Fitting a nanobody to a strand and helix of 8-oxo-dGTP diphosphatase

An exposed strand beside a helix poses two chemical problems. Its backbone needs hydrogen-bond partners, while the nonpolar side chains nearby need cover from water. This nanobody faces such a site on 8-oxo-dGTP diphosphatase from Bacteroidota. All structures and binding outcomes here come from computation, not measurement.

Target sequence: MKHYKVVAAVIEHEGAVLCTQKGEHNYPYLSYKYEFPGGKVEHGERDEDALIREIDEELALCIRVNRKIAVVNHQYPDFMITLTAFHCNSTSREVTLVEHLHAVWLPKEKLKTLAWAAADQPILQYL

Starting nanobody: QVQLQESGGGLVQPGGSLRLSCAASGTINSSYDIGWYRQAPGKERELVASIERGNTEVYAESVEGRFTISRDNVKNTLYLQMNSLKPEDTAMYYCRDFKGGSWGQGTQVTVSS

Co-folded model of the target and the binder:
């Protein structure tokens, strides 16, 4: 079974957290789910640098990576994922949606109202 | 509601290991999300590890790579294997359902040279 190792950014600005929604996906359990944005670390790249690059590419948003929050080990039906979540700050809430369907900024207490991808949902308990 | 009881704490030297147990009064299955929390003197209680539906394991940065959470559905018991213990891990440890409820008595872990 394929095993993906990814980093994800929990991006905070003035008390709100950025939540991004996936579009239609080949795996139905990921379609239209909310996630913390991020991606794979490239060869020789530091985790923090990968996050800055991925968030710029996906959202045109400048972030500062502060600290690791938690690591999630999850098995989806078709693959396994190890997701490392980092707390980040942004200078703005303005995003350009390059790949995501929708984005919303929510206070922490409202994060549970969204339909999260299964690997992302556990992060909420650690925020 | 499932009642949870912690055990397995003790005094250990830095670098040592302990295994904590969380015994459930009823069936623990994939419908229960259970976490291990700890509270050091003068500090707030913090979530350090959890096991969630689908056997998803989650670890706080402070314990990742050193602690391992597991579940035994036959014994209705959750375990926290703690390796490479540091003085900073000294705390009262609690297991708790994410749905809430009362905190148990906990089990004390003391890491001291």

Numbering runs sequentially along each chain, not by an antibody scheme. Initially, binder Glu57, Tyr59 and Glu61 pair backbones with target strand residues Asn73, Val71 and Ile69. Binder Val58 rests against the target's Val72 and helix residues Pro122 and Tyr126, and both it and binder Ser50 hydrogen-bond to that tyrosine.

Every change is in the binder. Each mutant is compared with the parent sequence, the best design up to that point.

Q: What happens with glycine in place of Asn55, aspartate in place of Glu57, threonine in place of Tyr59 and tryptophan in place of Phe98?

A: The mutant scores far below the parent, and no reliable complex emerges. Positions 57 and 59 had paired with the target strand, and Phe98 had leaned on target Gln125, but no single change can be blamed.

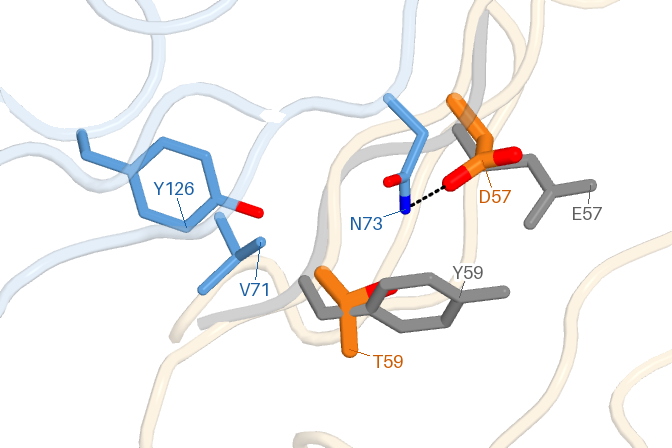
Thr59 and Asp57 near target Val71, Asn73 and Tyr126, with old side chains gray, new ones orange and target residues blue. Each close-up shows one of several predicted models, with close polar atoms joined by dashes; a bond that most other predictions lack is treated as absent in the text.

Q: What about leucine in place of Ser31, methionine in place of Glu57, leucine in place of Phe98 and aspartate in place of Lys99?

A: Predicted affinity decreases sharply. Met57 keeps the backbone bond to target Asn73, Leu98 only grazes target Gln125, and positions 31 and 99 have no lasting target contact before or after. These small differences leave the drop unexplained.

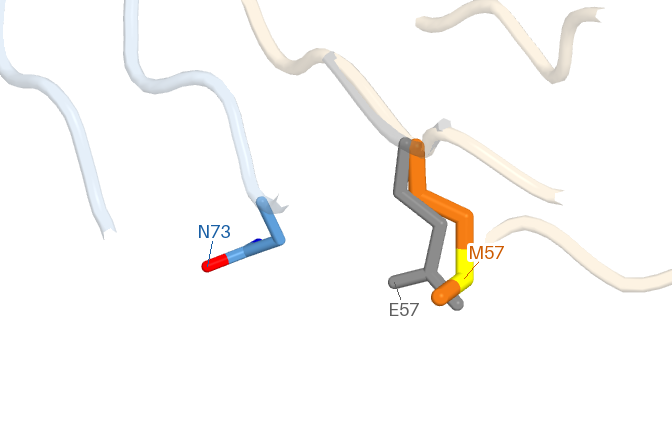
Met57 beside target Asn73.

Q: How does the binder fare with leucine in place of Tyr32, valine in place of Ile34, aspartate in place of Gly54 and leucine in place of Phe98?

A: It scores above the parent and replaces it, carrying all four changes forward. Positions 32 and 34 in CDR1 remain off the interface, Asp54 newly brushes target His74, and Leu98 loosens the contact with target Gln125. None of this clearly explains the gain.

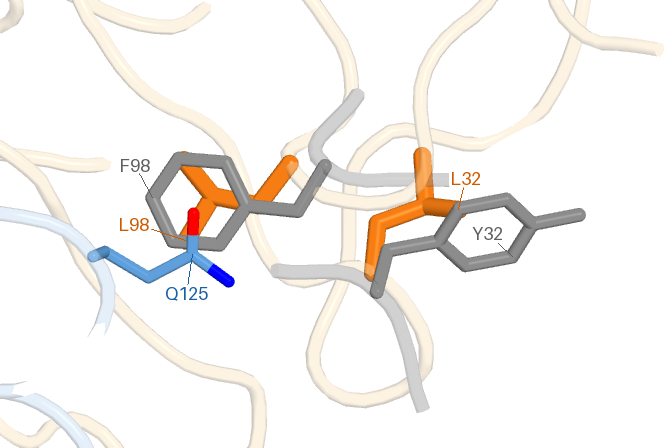
Leu98 and Leu32, with target Gln125.

Q: What does arginine in place of Tyr59 do?

A: It is predicted to weaken binding greatly, leaving no trustworthy pose. This CDR2 tyrosine bonded to target Val71 through its backbone, which arginine also has. The side chain therefore seems to matter too, perhaps by steadying the binder's strand.

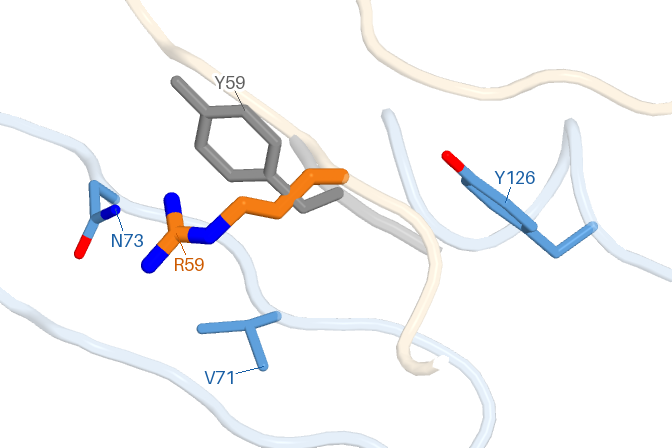
Arg59 with target Val71, Asn73 and Tyr126.

Q: And serine in place of Glu57?

A: The change is predicted to be neutral and is not kept. Serine preserves the backbone pairing with target Asn73 and adds another hydrogen bond to it. An exposed bond may gain little because it merely replaces one to water.

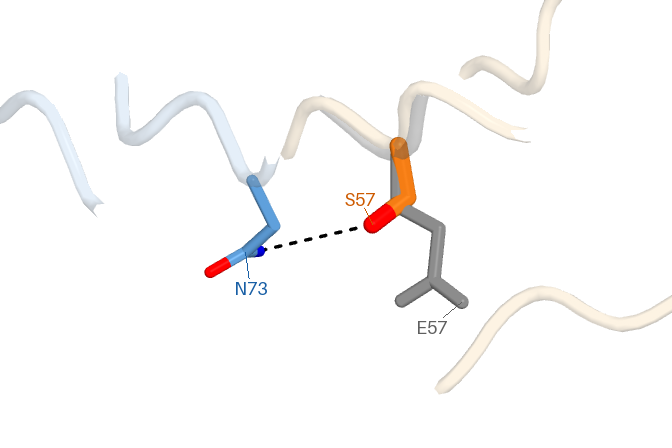
Ser57 beside target Asn73.

Q: What follows from isoleucine in place of Ser50, threonine in place of Glu52, tyrosine in place of Val58 and glutamate in place of Leu98?

A: Predicted affinity falls steeply, and the binder cannot be placed with confidence. Isoleucine lacks the hydroxyl that Ser50 offered target Tyr126, and tyrosine may crowd the space Val58 filled, though neither effect is isolated.

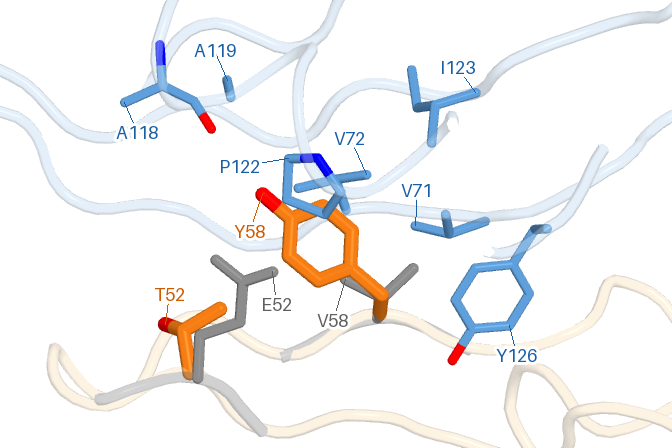
Tyr58 and Thr52, laid onto the parent's pose, near target Val72, Pro122 and Tyr126.

Q: Consider threonine in place of Ser50, aspartate in place of Thr56, isoleucine in place of Val58 and glycine in place of Leu98. What results?

A: The set is predicted to be strongly deleterious, with no dependable pose. Thr56 had packed against and hydrogen-bonded to target His74. Positions 50 and 58 each gain just one carbon beside target Tyr126, possibly too much, but any of the changes could be responsible.

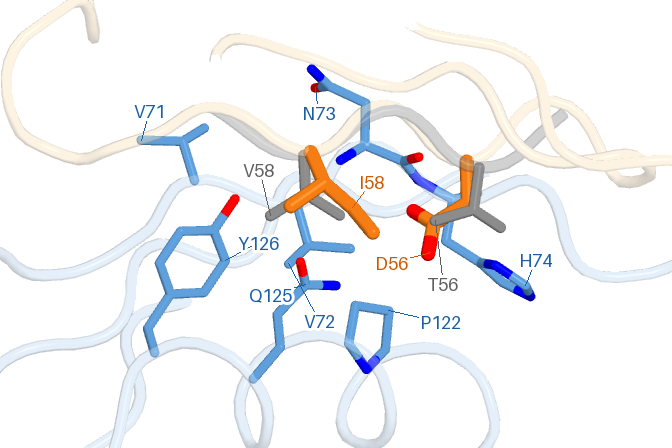
Ile58 and Asp56 near target Val72, His74, Pro122 and Tyr126.

Q: What is the effect of aspartate in place of Ser50, leucine in place of Glu52, histidine in place of Tyr59 and isoleucine in place of Leu98?

A: This mutant scores below the parent. The new residues largely keep the old contacts, but positions 50 and 58 lose their backbone bonds to target Tyr126. Binder Val58 also leaves target Pro122, and binder Leu47 leaves target Gln125, suggesting a looser seat on the helix.

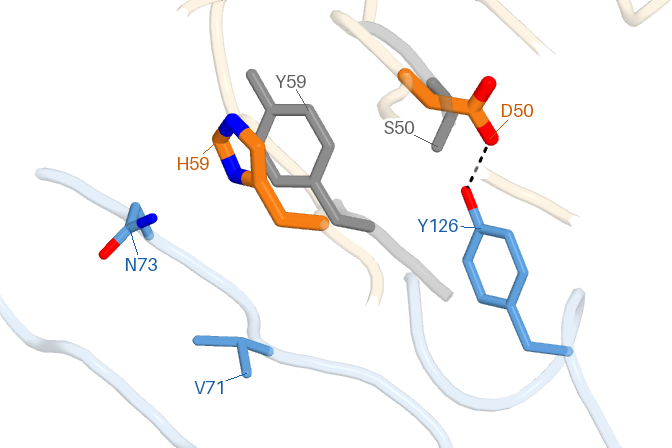
His59 and Asp50 with target Val71, Asn73 and Tyr126.

Q: How about aspartate in place of Ser50, serine in place of Thr56, isoleucine in place of Val58 and phenylalanine in place of Tyr59?

A: Together they are predicted to weaken binding severely, and no convincing arrangement appears. The replaced residues had touched target Tyr126, His74, Val72 and Val71, so even chemically modest changes may add up here.

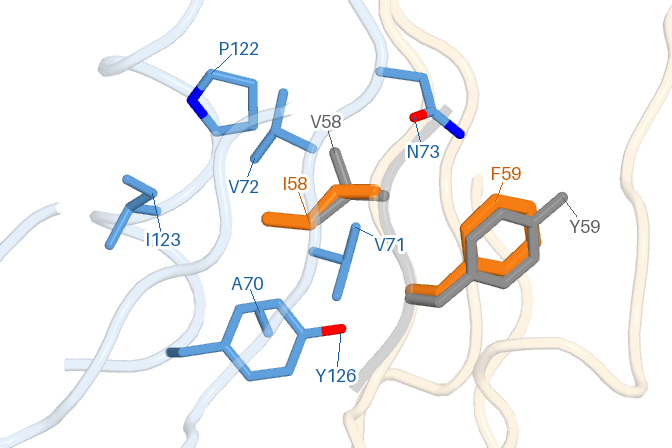
Ile58 and Phe59 near target Val71, Val72, Pro122 and Tyr126.

Q: What comes of serine in place of Gly100?

A: Predicted affinity decreases. Neither residue at this CDR3 position makes steady contact with the target, so the interface offers no explanation. Glycine may allow a loop shape that serine resists.

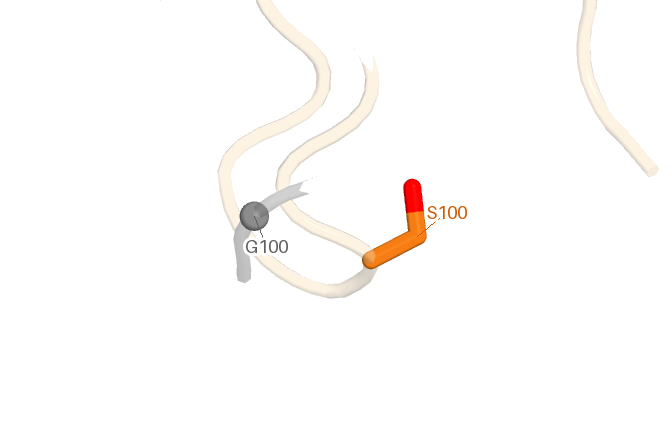
Ser100, with no target residue close enough to draw.

Q: What happens with threonine in place of Ser50, arginine in place of Glu52, histidine in place of Thr56 and glycine in place of Tyr59?

A: The mutant scores far below the parent and has no credible pose. Larger residues arrive where the binder met target Tyr126, Pro122 and His74, and flexible glycine may loosen the strand pairing. These effects cannot be separated.

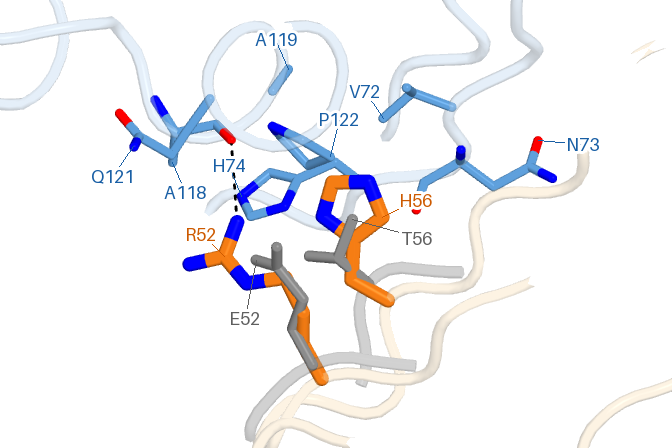
His56 and Arg52 near target Asn73, His74 and Pro122.

Q: What does glycine in place of Leu98 do on its own?

A: It is predicted to be highly deleterious. The faint contact with target Gln125 vanishes, while binder Glu52 gains a hydrogen bond to that residue. So small a trade hardly explains the loss; leucine may support the binder's own structure.

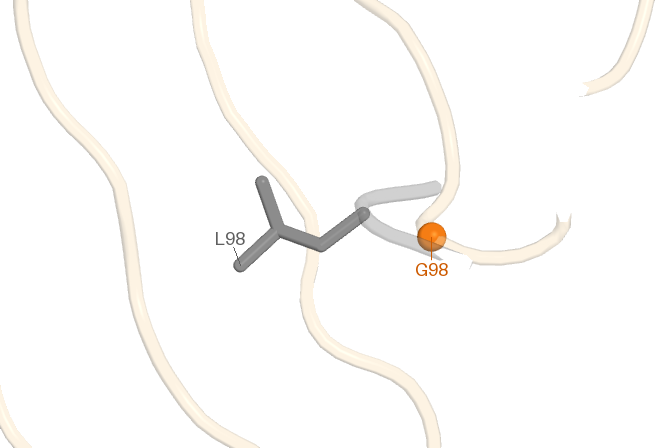
Gly98, with no target residue close enough to draw.

Q: And glutamine in place of Glu52?

A: Predicted affinity is essentially unchanged, and the parent stays. Both side chains lie against target Pro122, so removing the charge alone seems to achieve little.

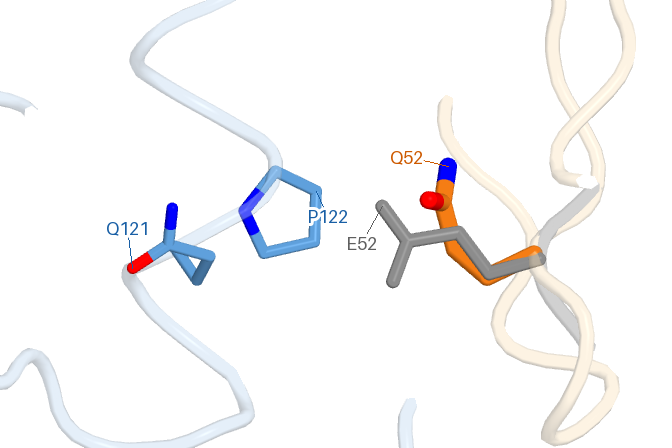
Gln52 beside target Gln121 and Pro122.

Q: And leucine in place of Glu52?

A: This is predicted to strengthen binding, and the mutant becomes the parent sequence. The partner is still target Pro122, whose nonpolar ring probably suits a hydrocarbon side chain better than the polar tip of glutamate or glutamine.

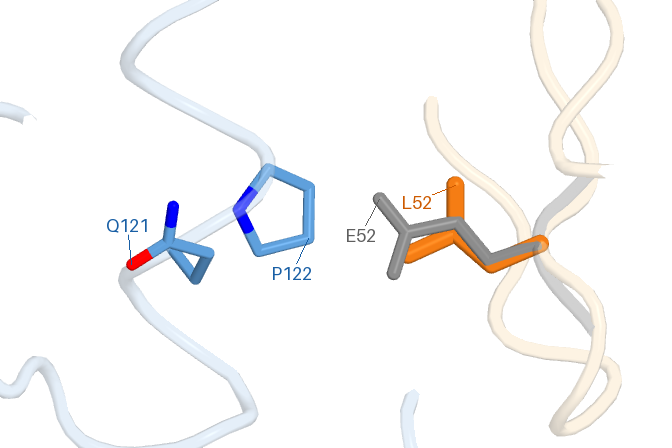
Leu52 beside target Gln121 and Pro122.

Q: What follows from methionine in place of Val58?

A: Predicted affinity drops sharply. Methionine keeps valine's packing partners and also reaches target Ala70, but the hydrogen bonds from binder positions 50 and 58 to target Tyr126 disappear. The longer side chain seems to gain packing at the expense of polar geometry.

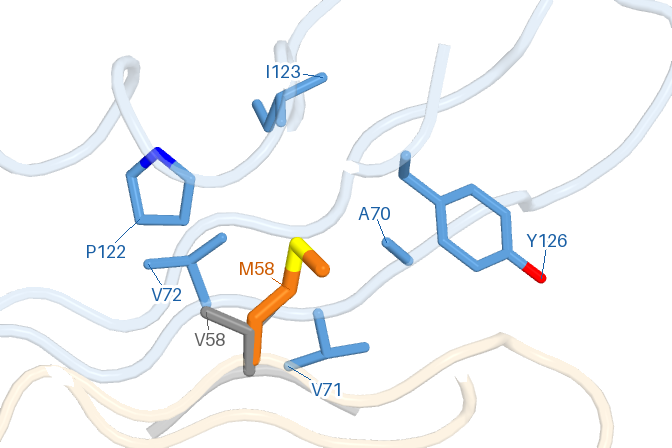
Met58 among target Ala70, Val72, Pro122 and Tyr126.

Q: What about glutamine in place of Leu52, leucine in place of Val58, phenylalanine in place of Tyr59 and valine in place of Leu98?

A: The combination scores below the parent. Packing is added, with Leu58 reaching target Ala70, Val98 meeting target Gln125 and binder Thr56 touching target Pro122. Yet positions 50 and 58 again lose their bonds to target Tyr126, and Gln52 gives up leucine's nonpolar tip. Both may contribute.

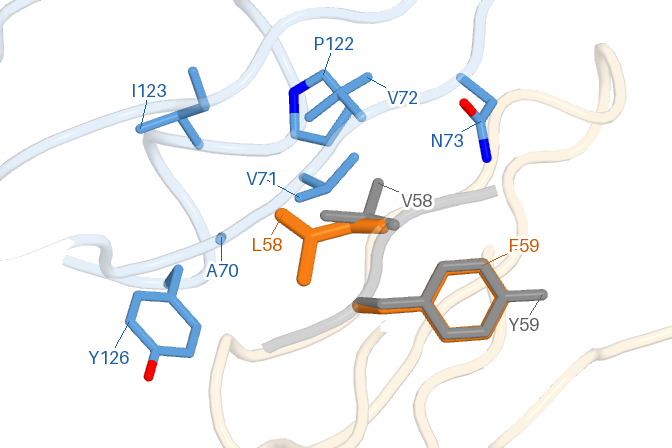
Leu58 and Phe59 near target Ala70, Val71, Val72 and Tyr126.

Q: How does the binder fare with aspartate in place of Ser50, phenylalanine in place of Leu52, phenylalanine in place of Tyr59 and tyrosine in place of Leu98?

A: Binding is predicted to weaken greatly. Phe59 keeps the strand pairing, but position 52 shifts from target Pro122 to Gln125, Tyr98 makes no steady contact, and position 50 loses its backbone bond to target Tyr126. Binder Leu47, Thr56 and Val58 also shed packing, suggesting a widely disturbed fit.

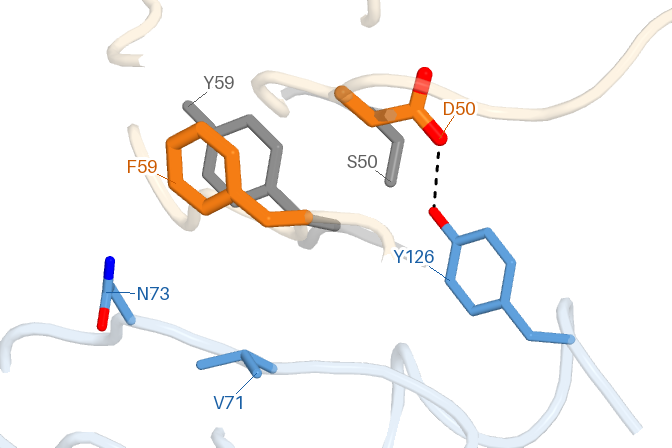
Phe59 and Asp50 with target Val71, Asn73 and Tyr126.

Q: What is the effect of leucine in place of Glu57?

A: It scores about level with the parent, which is retained. The backbone bond to target Asn73 persists, as it did with serine, so the side chain appears to matter little.

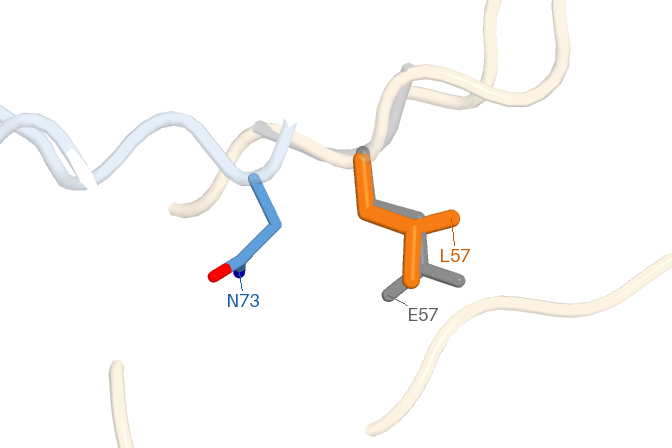
Leu57 beside target Asn73.

Q: What results from alanine in place of Ser50, isoleucine in place of Leu52, asparagine in place of Asp54 and phenylalanine in place of Tyr59?

A: The set is predicted to be deleterious. Ile52 and Phe59 hold their contacts, but Ala50 and binder Val58 no longer bond to target Tyr126, Asn54 leaves target His74, and binder Thr56 stops packing there. New backbone bonds, from binder Leu47 and Ala60 to target Tyr126 and from binder Asn55 to target Gln75, apparently do not compensate.

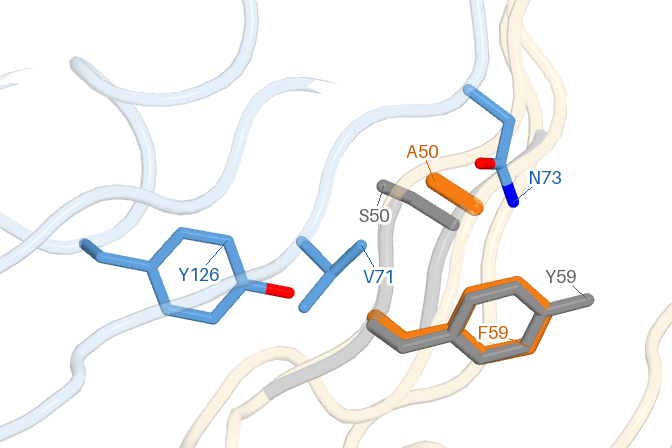
Phe59 and Ala50 with target Val71, Asn73 and Tyr126.

The best design overall carries Leu32, Val34, Leu52, Asp54 and Leu98. It scores far above the starting nanobody, and its interface is predicted with confidence.

Final sequence: QVQLQESGGGLVQPGGSLRLSCAASGTINSSLDVGWYRQAPGKERELVASILRDNTEVYAESVEGRFTISRDNVKNTLYLQMNSLKPEDTAMYYCRDLKGGSWGQGTQVTVSS

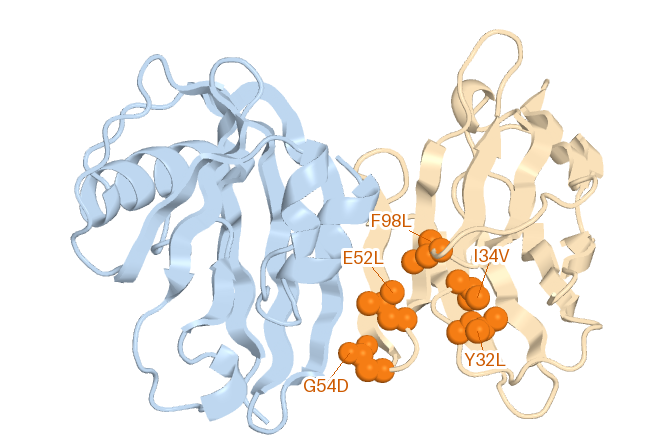
The final complex, with the target pale blue, the binder pale orange and side chains that differ from the start as orange spheres.

The predictions favor a binder that pairs with the target strand through the backbones of positions 57, 59 and 61 while enclosing target Tyr126 with Leu47, Ser50, Val58 and Ala60. They favor a small hydroxyl side chain at 50, compact valine at 58 and nonpolar leucine at 52 against target Pro122. Binder Thr56 holds target His74, though it was never changed alone, and framework Glu61 and Glu64 rest on target Lys68 and Val71. Position 57 accepts glutamate, serine or leucine, whereas tyrosine remains the safest choice at 59.

The predictions argue against arginine at 59, glycine at 98, serine at 100 and longer side chains at 58. Extra packing is not expected to help when it costs the hydrogen bonds to target Tyr126.